Interviewer: The target is the UPF0102 protein MYXO_02894 from Myxococcia, or possibly one domain of it: MTIEPQDRRRALGAAGEACAASHLESQGYRVLARNVRAGGVEIDLIVERAGLVVFVEVKTRSGRGFGLAHEAVDARKRARLVRGAAAWLASQSRPARRVRFDVISCERAAGGGFHLQHLEAAFDAGG

The starting binder is a nanobody: DVQLVESGGGLVQPGGSLRLSCAASESISEDVIDAWYRQGPGEQRELVAVIMSGVPPEYADSVKGRFTISRDNAKNMVYLLMSNLRPEDTAVYYCNRFGSGPWGQGTQVTVSS

Folding the sequences together gives this model.
């Protein structure tokens, strides 16, 4: 059975997000939501630990290029993610919280796993 | 906790303008996120605008081009300038800062012909 190229990209993205979620859980975070839409913005992962809510952008690449955590999160993309975070927080009944924005880069390794880079506070939201 | 108090609401005609103010009890650092929200009758609270240093402000599609969020760090104030108001902009408006305390009382904006 042949899998369409678009389906392979979705599968790669889903695998990268699962890898990122597992990494975050191993660091003591609890996953609050995945692939949520708020304020017209899709947010890949929302996690929390000890009252800190973290909005996570997951970048997944095959082993073809350099996918650094800092690469190509331009000001427009950052502004949109801030909008999504603000919108998501509005739907929560609790007061505003400490928040952070992280980027996790998942690059498929030659052996079939992922090389993961986690950039905490990729663009600072408070403090 | 930082306390935020909204003001500047009122009754206006369609096409009119208002400037909402949000007074913060503590200084604005460059890293904080401030936002305006609104809740219309029978509706859920929705984001209107958000501002953070180092990125462009963002707006809900329904207000883009008509509303402007700004802040004055020296005065510990966040503003929402609302222009070309429409009846559907009628709502209680709230400001909020990420990491601040509970939602405030809000300020009522009523746009009616």
């Amino acid at each position: 059975m042949t899998i369409e190229p678009q389906d392979r990209r979705r599968a790669l993205g889903a695998a990268g997000e699962a890898c990122a979620a597992s990494h975050l859980e191993s660091q003591g975070y609890r996953v609050l939501a995945r692939n949520v839409r708020a304020g017209g913005v899709e947010i890949d992962l929302i996690v929390e630990r000890a009252g800190l809510v973290v909005f996570v952008e997951v970048k997944t690449r095959s082993g073809r290029g350099f996918g650094l955590a800092h690469e190509a999160v331009d000001a427009r993309k950052r502004a949109r993610l801030v909008r999504g975070a603000a919108a998501w927080l509005a739907s929560q009944s609790r007061p505003a919280r400490r928040v952070r924005f992280d980027v996790i880069s998942c690059e498929r390794a030659a052996g079939g796993g992922f090389h993961l880079q986690h950039l905490e506070a990729a663009f600072d939201a408070g403090g | 906790d930082v306390q935020l108090v909204e003001s500047g609401g009122g009754l206006v005609q369609p096409g009119g303008s208002l400037r909402l103010s949000c007074a913060a009890s503590e200084s604005i650092s460059e890293d904080v996120i401030d936002a305006w929200y609104r809740q219309g009758p029978g509706e859920q609270r929705e984001l209107v605008a958000v501002i953070m240093s180092g990125v462009p402000p963002e707006y809900a599609d329904s207000v883009k081009g008509r509303f402007t969020i700004s802040r004055d760090n020296a005065k510990n104030m966040v503003y929402l300038l609302m222009s070309n108001l429409r009846p559907e902009d009628t709502a209680v408006y709230y400001c909020n800062r990420f990491g601040s305390g509970p939602w405030g009382q809000g300020t009522q904006v009523t746009v009616s012909s």

How does it sit?

Designer: Every structure and outcome here is computed, and none is measured. Numbering runs sequentially along each chain, without an antibody scheme. The nanobody lies along a target helix, where its Tyr37, Leu47, Val50 and Trp103 cover the stretch from Val82 to Ala90. Its Phe98, in CDR3, rests on target Ala85, Ala86, Leu89 and Val99, while its Ile33, in CDR1, meets Val82, Phe101 and Ala125. In CDR2, its Glu58 forms salt bridges with target Arg76 and Arg83.

Interviewer: What does the step Asn96→Leu + Arg97→His + Phe98→Tyr do to the binder?

Designer: It is predicted to impair binding. Tyr98 leaves the greasy patch that phenylalanine occupied and lies against target Pro95 and Arg97, perhaps because its hydroxyl is hard to bury. The pose shifts, and binder Trp103 loses target Ala90. The other swaps add almost no contact, though they may share the blame.

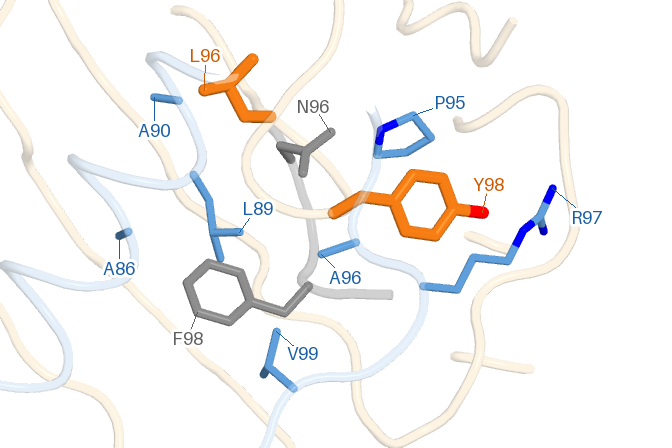
Phe98→Tyr and Asn96→Leu near target Leu89, Ala90, Pro95 and Arg97, with old side chains gray, new ones orange and target residues blue. These views use one predicted model apiece and draw its polar contacts as dashes; the text counts only contacts that most of the models share.

Interviewer: And Asn96→Pro + Ser100→Val?

Designer: That ranks worse than the starting design. Binder position 96 has no steady contact either way, and position 100 only grazes the target loop around Ala96. The contacts don't explain the loss, though proline might strain the base of CDR3.

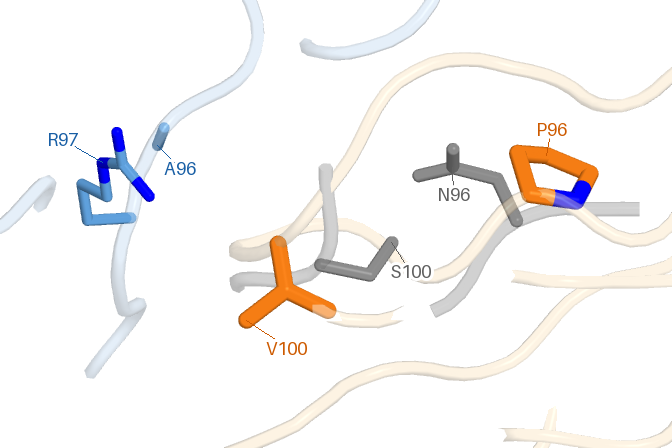
Ser100→Val and Asn96→Pro with target Ala96 and Arg97.

Interviewer: How about Ile33→Met + Val50→Gln + Phe98→Ile?

Designer: The variant is a far poorer predicted binder, with no reliable placement on the target. All three original residues made hydrophobic contacts, Val50 with target Val82, Arg83 and Ala86. A polar glutamine there or the missing ring at 98 could be costly, but the effects can't be separated.

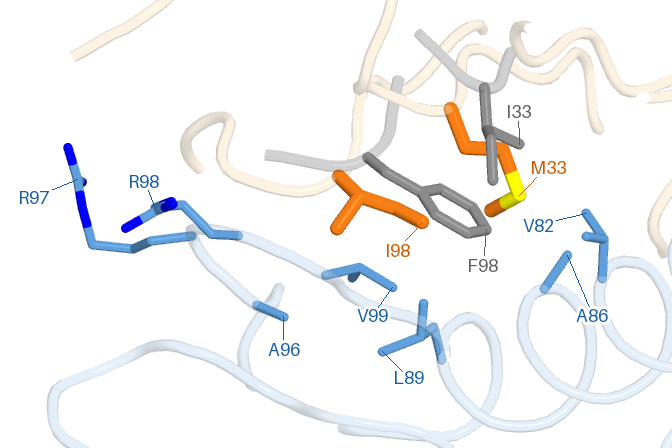
Phe98→Ile and Ile33→Met near target Val82, Ala86, Leu89 and Val99.

Interviewer: What happens with Asp31→Glu + Val50→Phe?

Designer: Predicted binding is much worse, and the docking is uncertain. Binder Val50 sits directly against the helix, where a ring may not fit. Glu31 also keeps the negative charge that Asp31 held near target Asp124.

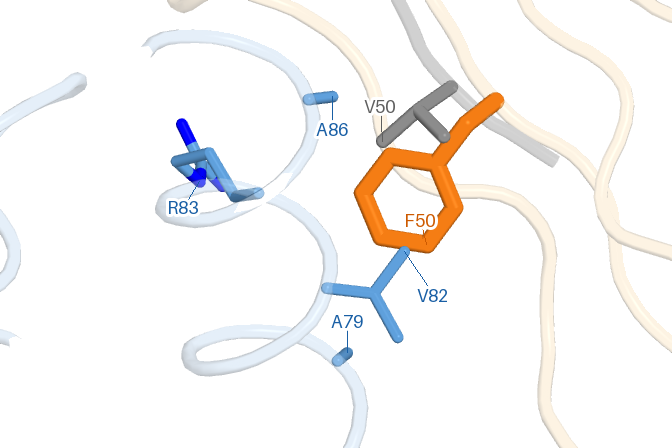
Val50→Phe beside target Ala79, Val82, Arg83 and Ala86.

Interviewer: Take Val55→Tyr + Arg97→Val.

Designer: It ranks far worse. Binder Val55 touched target Arg78 and Ala79, whereas tyrosine reaches from Arg78 to Val82, Phe101 and Phe123. The pose moves, and binder Tyr37 and Phe98 lose their packing on target Ala86, so the new contacts may come at the expense of the central ones. Binder position 97 makes no steady contact, but could matter to the loop's shape.

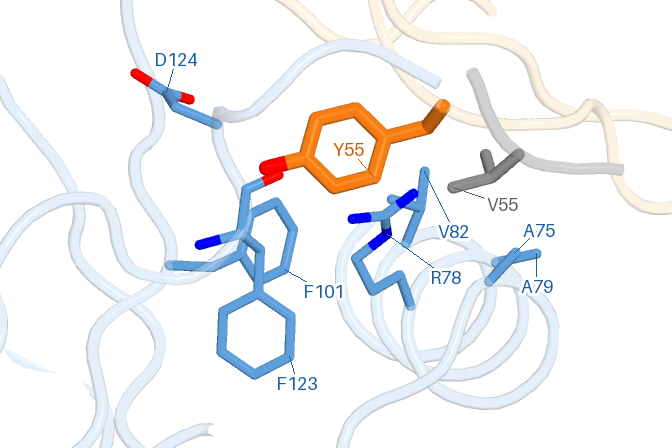
Val55→Tyr among target Arg78, Ala79, Val82, Phe101 and Phe123.

Interviewer: What about Ile33→Leu + Val55→Leu + Gly101→Leu?

Designer: Predicted binding is essentially unchanged. Leu55 adds target Ala75 to the contacts valine had, Leu33 keeps only Val82, and Leu101 just brushes Pro95 and Ala96. Small gains and losses may cancel, and the starting design remains the best design so far.

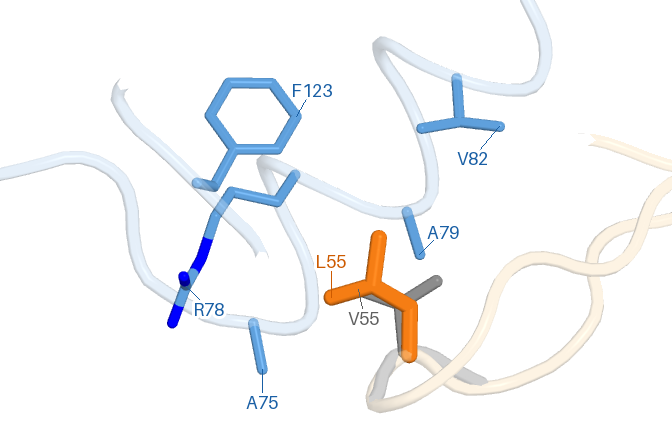
Val55→Leu near target Ala75, Arg78 and Ala79.

Interviewer: And Phe98→Glu + Gly99→Ala?

Designer: This is predicted to impair binding severely, and no dependable pose emerges. Binder Gly99 hardly touched the target, but Phe98 covered nonpolar side chains, including Leu89. The likelier problem is putting a carboxylate there, since burying an unpaired charge is expensive.

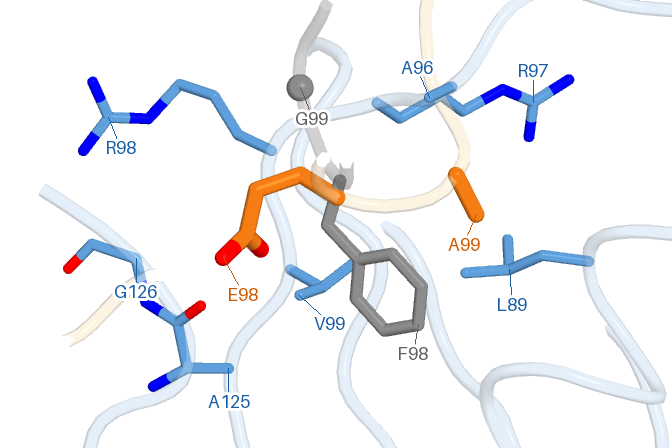
Phe98→Glu and Gly99→Ala, laid onto the earlier design's pose, near target Leu89, Ala96 and Val99.

Interviewer: How does Ile33→Asp + Gly54→Asn + Tyr59→Asn fare?

Designer: It ranks much worse, without a trustworthy pose. Aspartate replaces a hydrophobic contact with target Val82 and Phe101, a plausible cause. Binder Gly54 only skimmed target Arg78, and Tyr59 bonded to Arg83 through its backbone, so their roles are less clear.

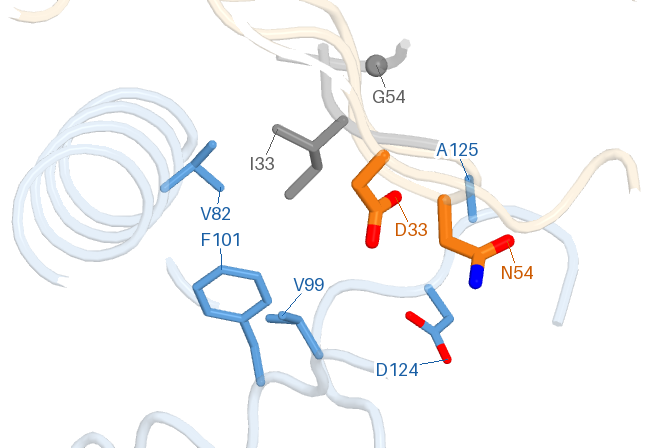
Ile33→Asp and Gly54→Asn near target Val82, Phe101 and Asp124.

Interviewer: What comes of Ser29→Pro + Asp31→Asn?

Designer: The pair is predicted to improve binding and becomes the best design so far. Binder Asp31 sat near the like charge of target Asp124, and neutral asparagine, which lightly touches Asp124 and Val99, probably relieves that repulsion. Pro29 has no steady contact but might stiffen CDR1, so neither swap gets sole credit. Elsewhere, binder Met52 picks up target Phe101 and Val55 picks up Val82, while some packing on Ala86 and Ala87 goes.

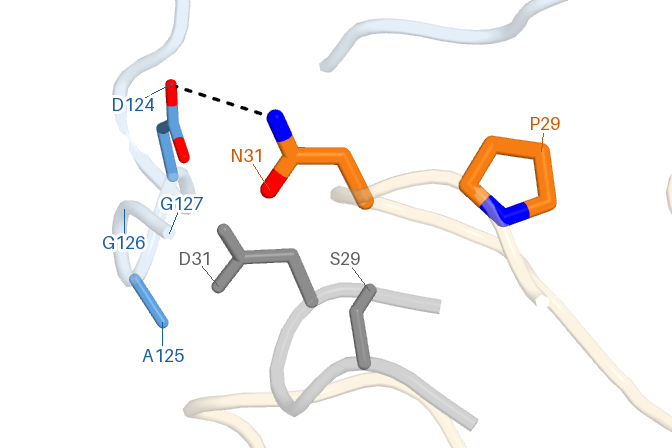
Asp31→Asn and Ser29→Pro near target Asp124, Ala125 and Gly126.

Interviewer: On that new background, what does Ile33→Leu + Glu58→Phe do?

Designer: It is predicted to bind far worse, and its position on the target is unresolved. Binder Ile33 was resting on target Val99 and Phe101, and Glu58 was paired with Arg83. Leucine at 33 was tolerated in an earlier combination, so suspicion falls on phenylalanine, which cannot make that salt bridge.

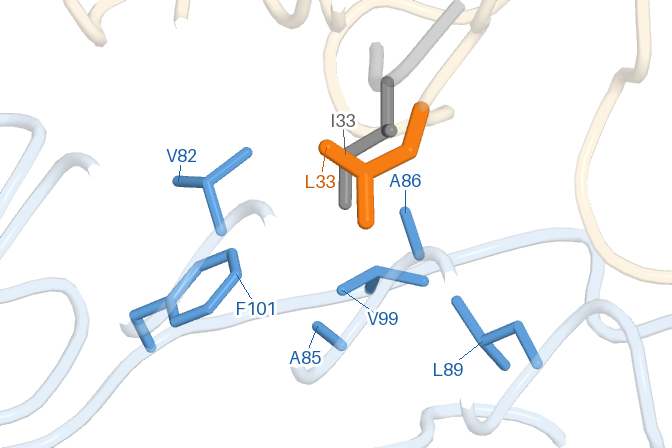
Ile33→Leu near target Val82, Val99 and Phe101.

Interviewer: And Met52→Gly + Gly99→Val + Ser100→Gly?

Designer: This is a better predicted binder, and it is carried forward as the best design so far. Binder Gly100 makes a backbone-to-backbone hydrogen bond with target Ala96, which serine only grazed, perhaps because glycine allows the necessary backbone angles. Binder Val99 touches that loop lightly. Gly52 gives up methionine's packing on target Val82 and Phe101, but binder Val32 now reaches Phe101. The gain belongs to the three swaps together, and comes despite binder Tyr59 losing its bond to target Arg83.

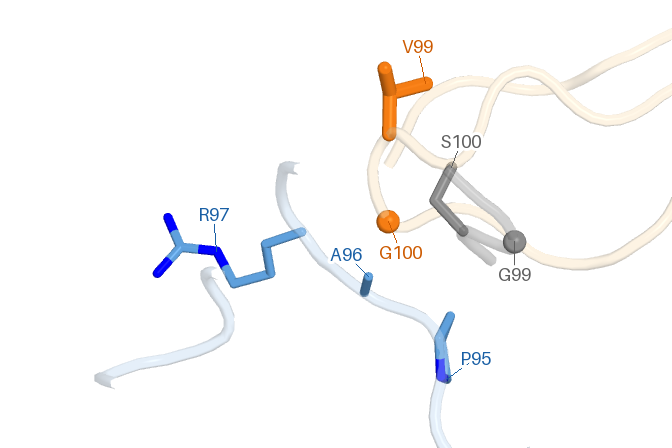
Ser100→Gly and Gly99→Val, with the old binder laid onto the new pose, beside target Pro95, Ala96 and Arg97.

Interviewer: What follows from adding Ser53→Arg + Glu58→Asp + Phe98→Val?

Designer: The design ranks far worse. Asp58 keeps the salt bridge to target Arg83, and Arg53 merely brushes Ala125. Binder Val98 touches target Ala86 and Leu89 but no longer Val99. The pose shifts, the hydrogen bond to target Ala96 passes from binder Gly100 to Val99, and binder Val32 loses target Phe101. Valine may be too small to replace the ring.

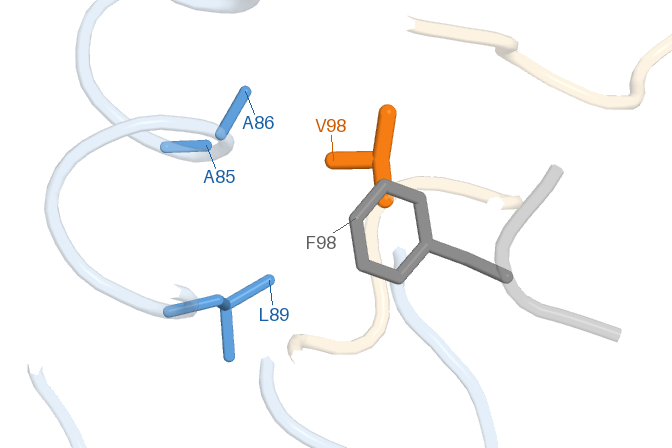
Phe98→Val, with the old binder laid onto the new pose, beside target Ala85, Ala86 and Leu89.

Interviewer: How about Ile33→Trp + Val50→Met + Gly52→Ile?

Designer: Predicted binding suffers badly, and no convincing pose is found. All three binder positions were at or near target Val82, and all three side chains grow. Crowding is a reasonable guess.

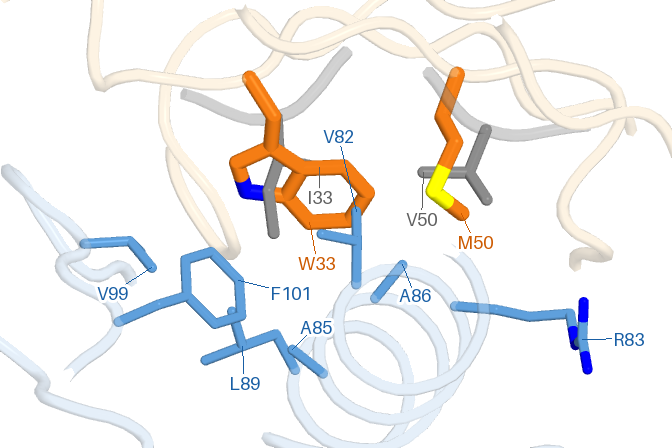
Ile33→Trp and Val50→Met near target Val82, Arg83, Ala86 and Phe101.

Interviewer: And Glu58→Asp + Phe98→Val, keeping Ser53?

Designer: That ranks worse than the best design so far, though less severely than with Arg53. Asp58 holds target Arg83 but lets go of Ala79. Binder Val98 again trades target Val99 for Ala86, the pose shifts, and binder Val32 and Gly100 lose the same contacts. So that rearrangement doesn't require Arg53.

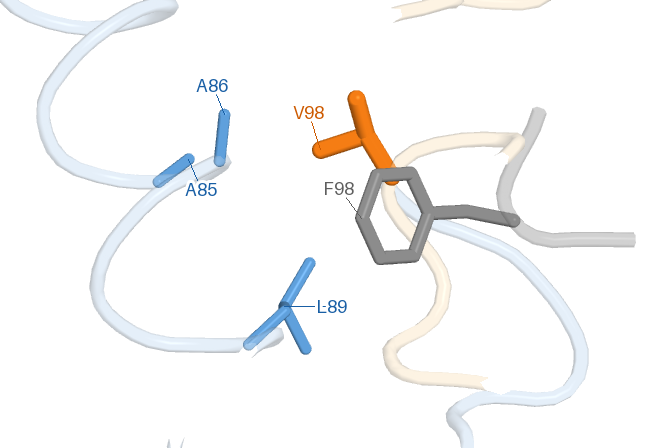
Phe98→Val, with the old binder laid onto the new pose, against target Ala85, Ala86 and Leu89.

Interviewer: What about Glu58→Asp + Phe98→Ile?

Designer: It is a much poorer predicted binder. The salt bridge to target Arg83 survives, but Ile98 makes no steady contact where phenylalanine met target Leu89 and Val99, and binder Val50 loses Ala86. Hydrophobicity alone seems insufficient at 98, where the flat ring's shape probably matters.

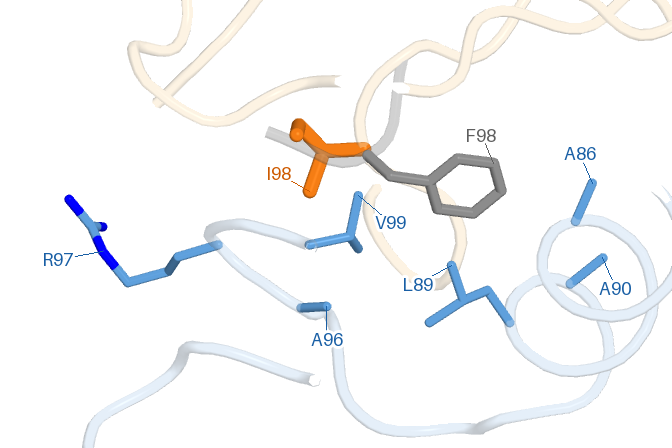
Phe98→Ile near target Ala86, Leu89 and Val99.

Interviewer: And Ser53→Arg + Glu58→Asp?

Designer: It ranks about level with the best design so far, which stays in place. Binder Arg53 forms a salt bridge with target Asp124, which serine only skimmed, and Asp58 keeps Arg83 while losing Ala79. The two might offset each other, but the result suggests that replacing Phe98 drove the losses in the other Asp58 variants.

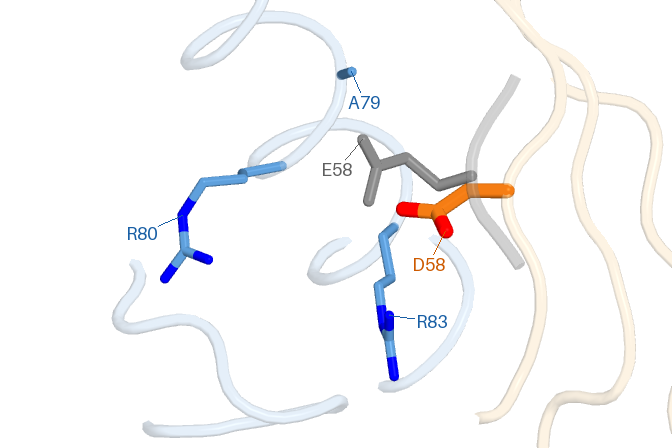
Glu58→Asp beside target Ala79, Arg80 and Arg83.

Interviewer: What does Glu58→Asp + Phe98→Tyr + Gly100→Ser give?

Designer: It is predicted to bind far worse. Asp58 still pairs with target Arg83, but Tyr98 only grazes Leu89 and Ala96, and Ser100 lacks glycine's hydrogen bond to Ala96. Binder Val99 moves onto target Leu89, apparently without compensating. Either CDR3 swap could be responsible.

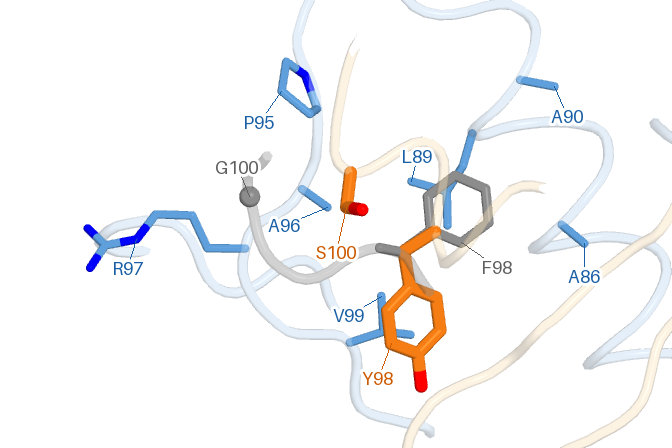
Phe98→Tyr and Gly100→Ser near target Leu89, Pro95, Ala96 and Val99.

Interviewer: Which design comes out best overall?

Designer: The one carrying Ser29→Pro + Asp31→Asn + Met52→Gly + Gly99→Val + Ser100→Gly. It ranks far better than the start, although its predicted interface is only moderately confident. Its sequence is: DVQLVESGGGLVQPGGSLRLSCAASESIPENVIDAWYRQGPGEQRELVAVIGSGVPPEYADSVKGRFTISRDNAKNMVYLLMSNLRPEDTAVYYCNRFVGGPWGQGTQVTVSS

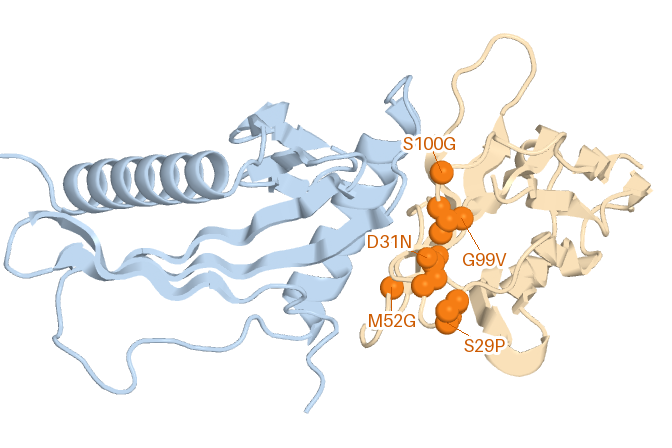
The whole final complex, with the target pale blue, the binder pale orange and side chains that differ from the start as orange spheres.

Interviewer: So what does this target want from a binder?

Designer: The predictions favor closely fitted hydrophobic cover for its helix and the neighboring strand. That means binder Phe98 on target Leu89 and Val99, Val32 and Ile33 on target Val99 and Phe101, and a compact Val50 against Val82, Arg83 and Ala86. Framework Tyr37, Leu47 and Trp103 complete the cover, with Tyr37 hydrogen bonding to the backbone of target Ala86.

Around that core, they favor an acid at binder position 58 for target Arg83, valine or leucine at 55, a neutral residue at 31 near target Asp124, and glycine at 100 for the backbone bond to target Ala96. They disfavor any tested replacement for Phe98, larger or polar side chains at 50, charge or great bulk at 33, and aromatic rings at 55 or 58. Because the swaps came in groups, each of these preferences is an inference.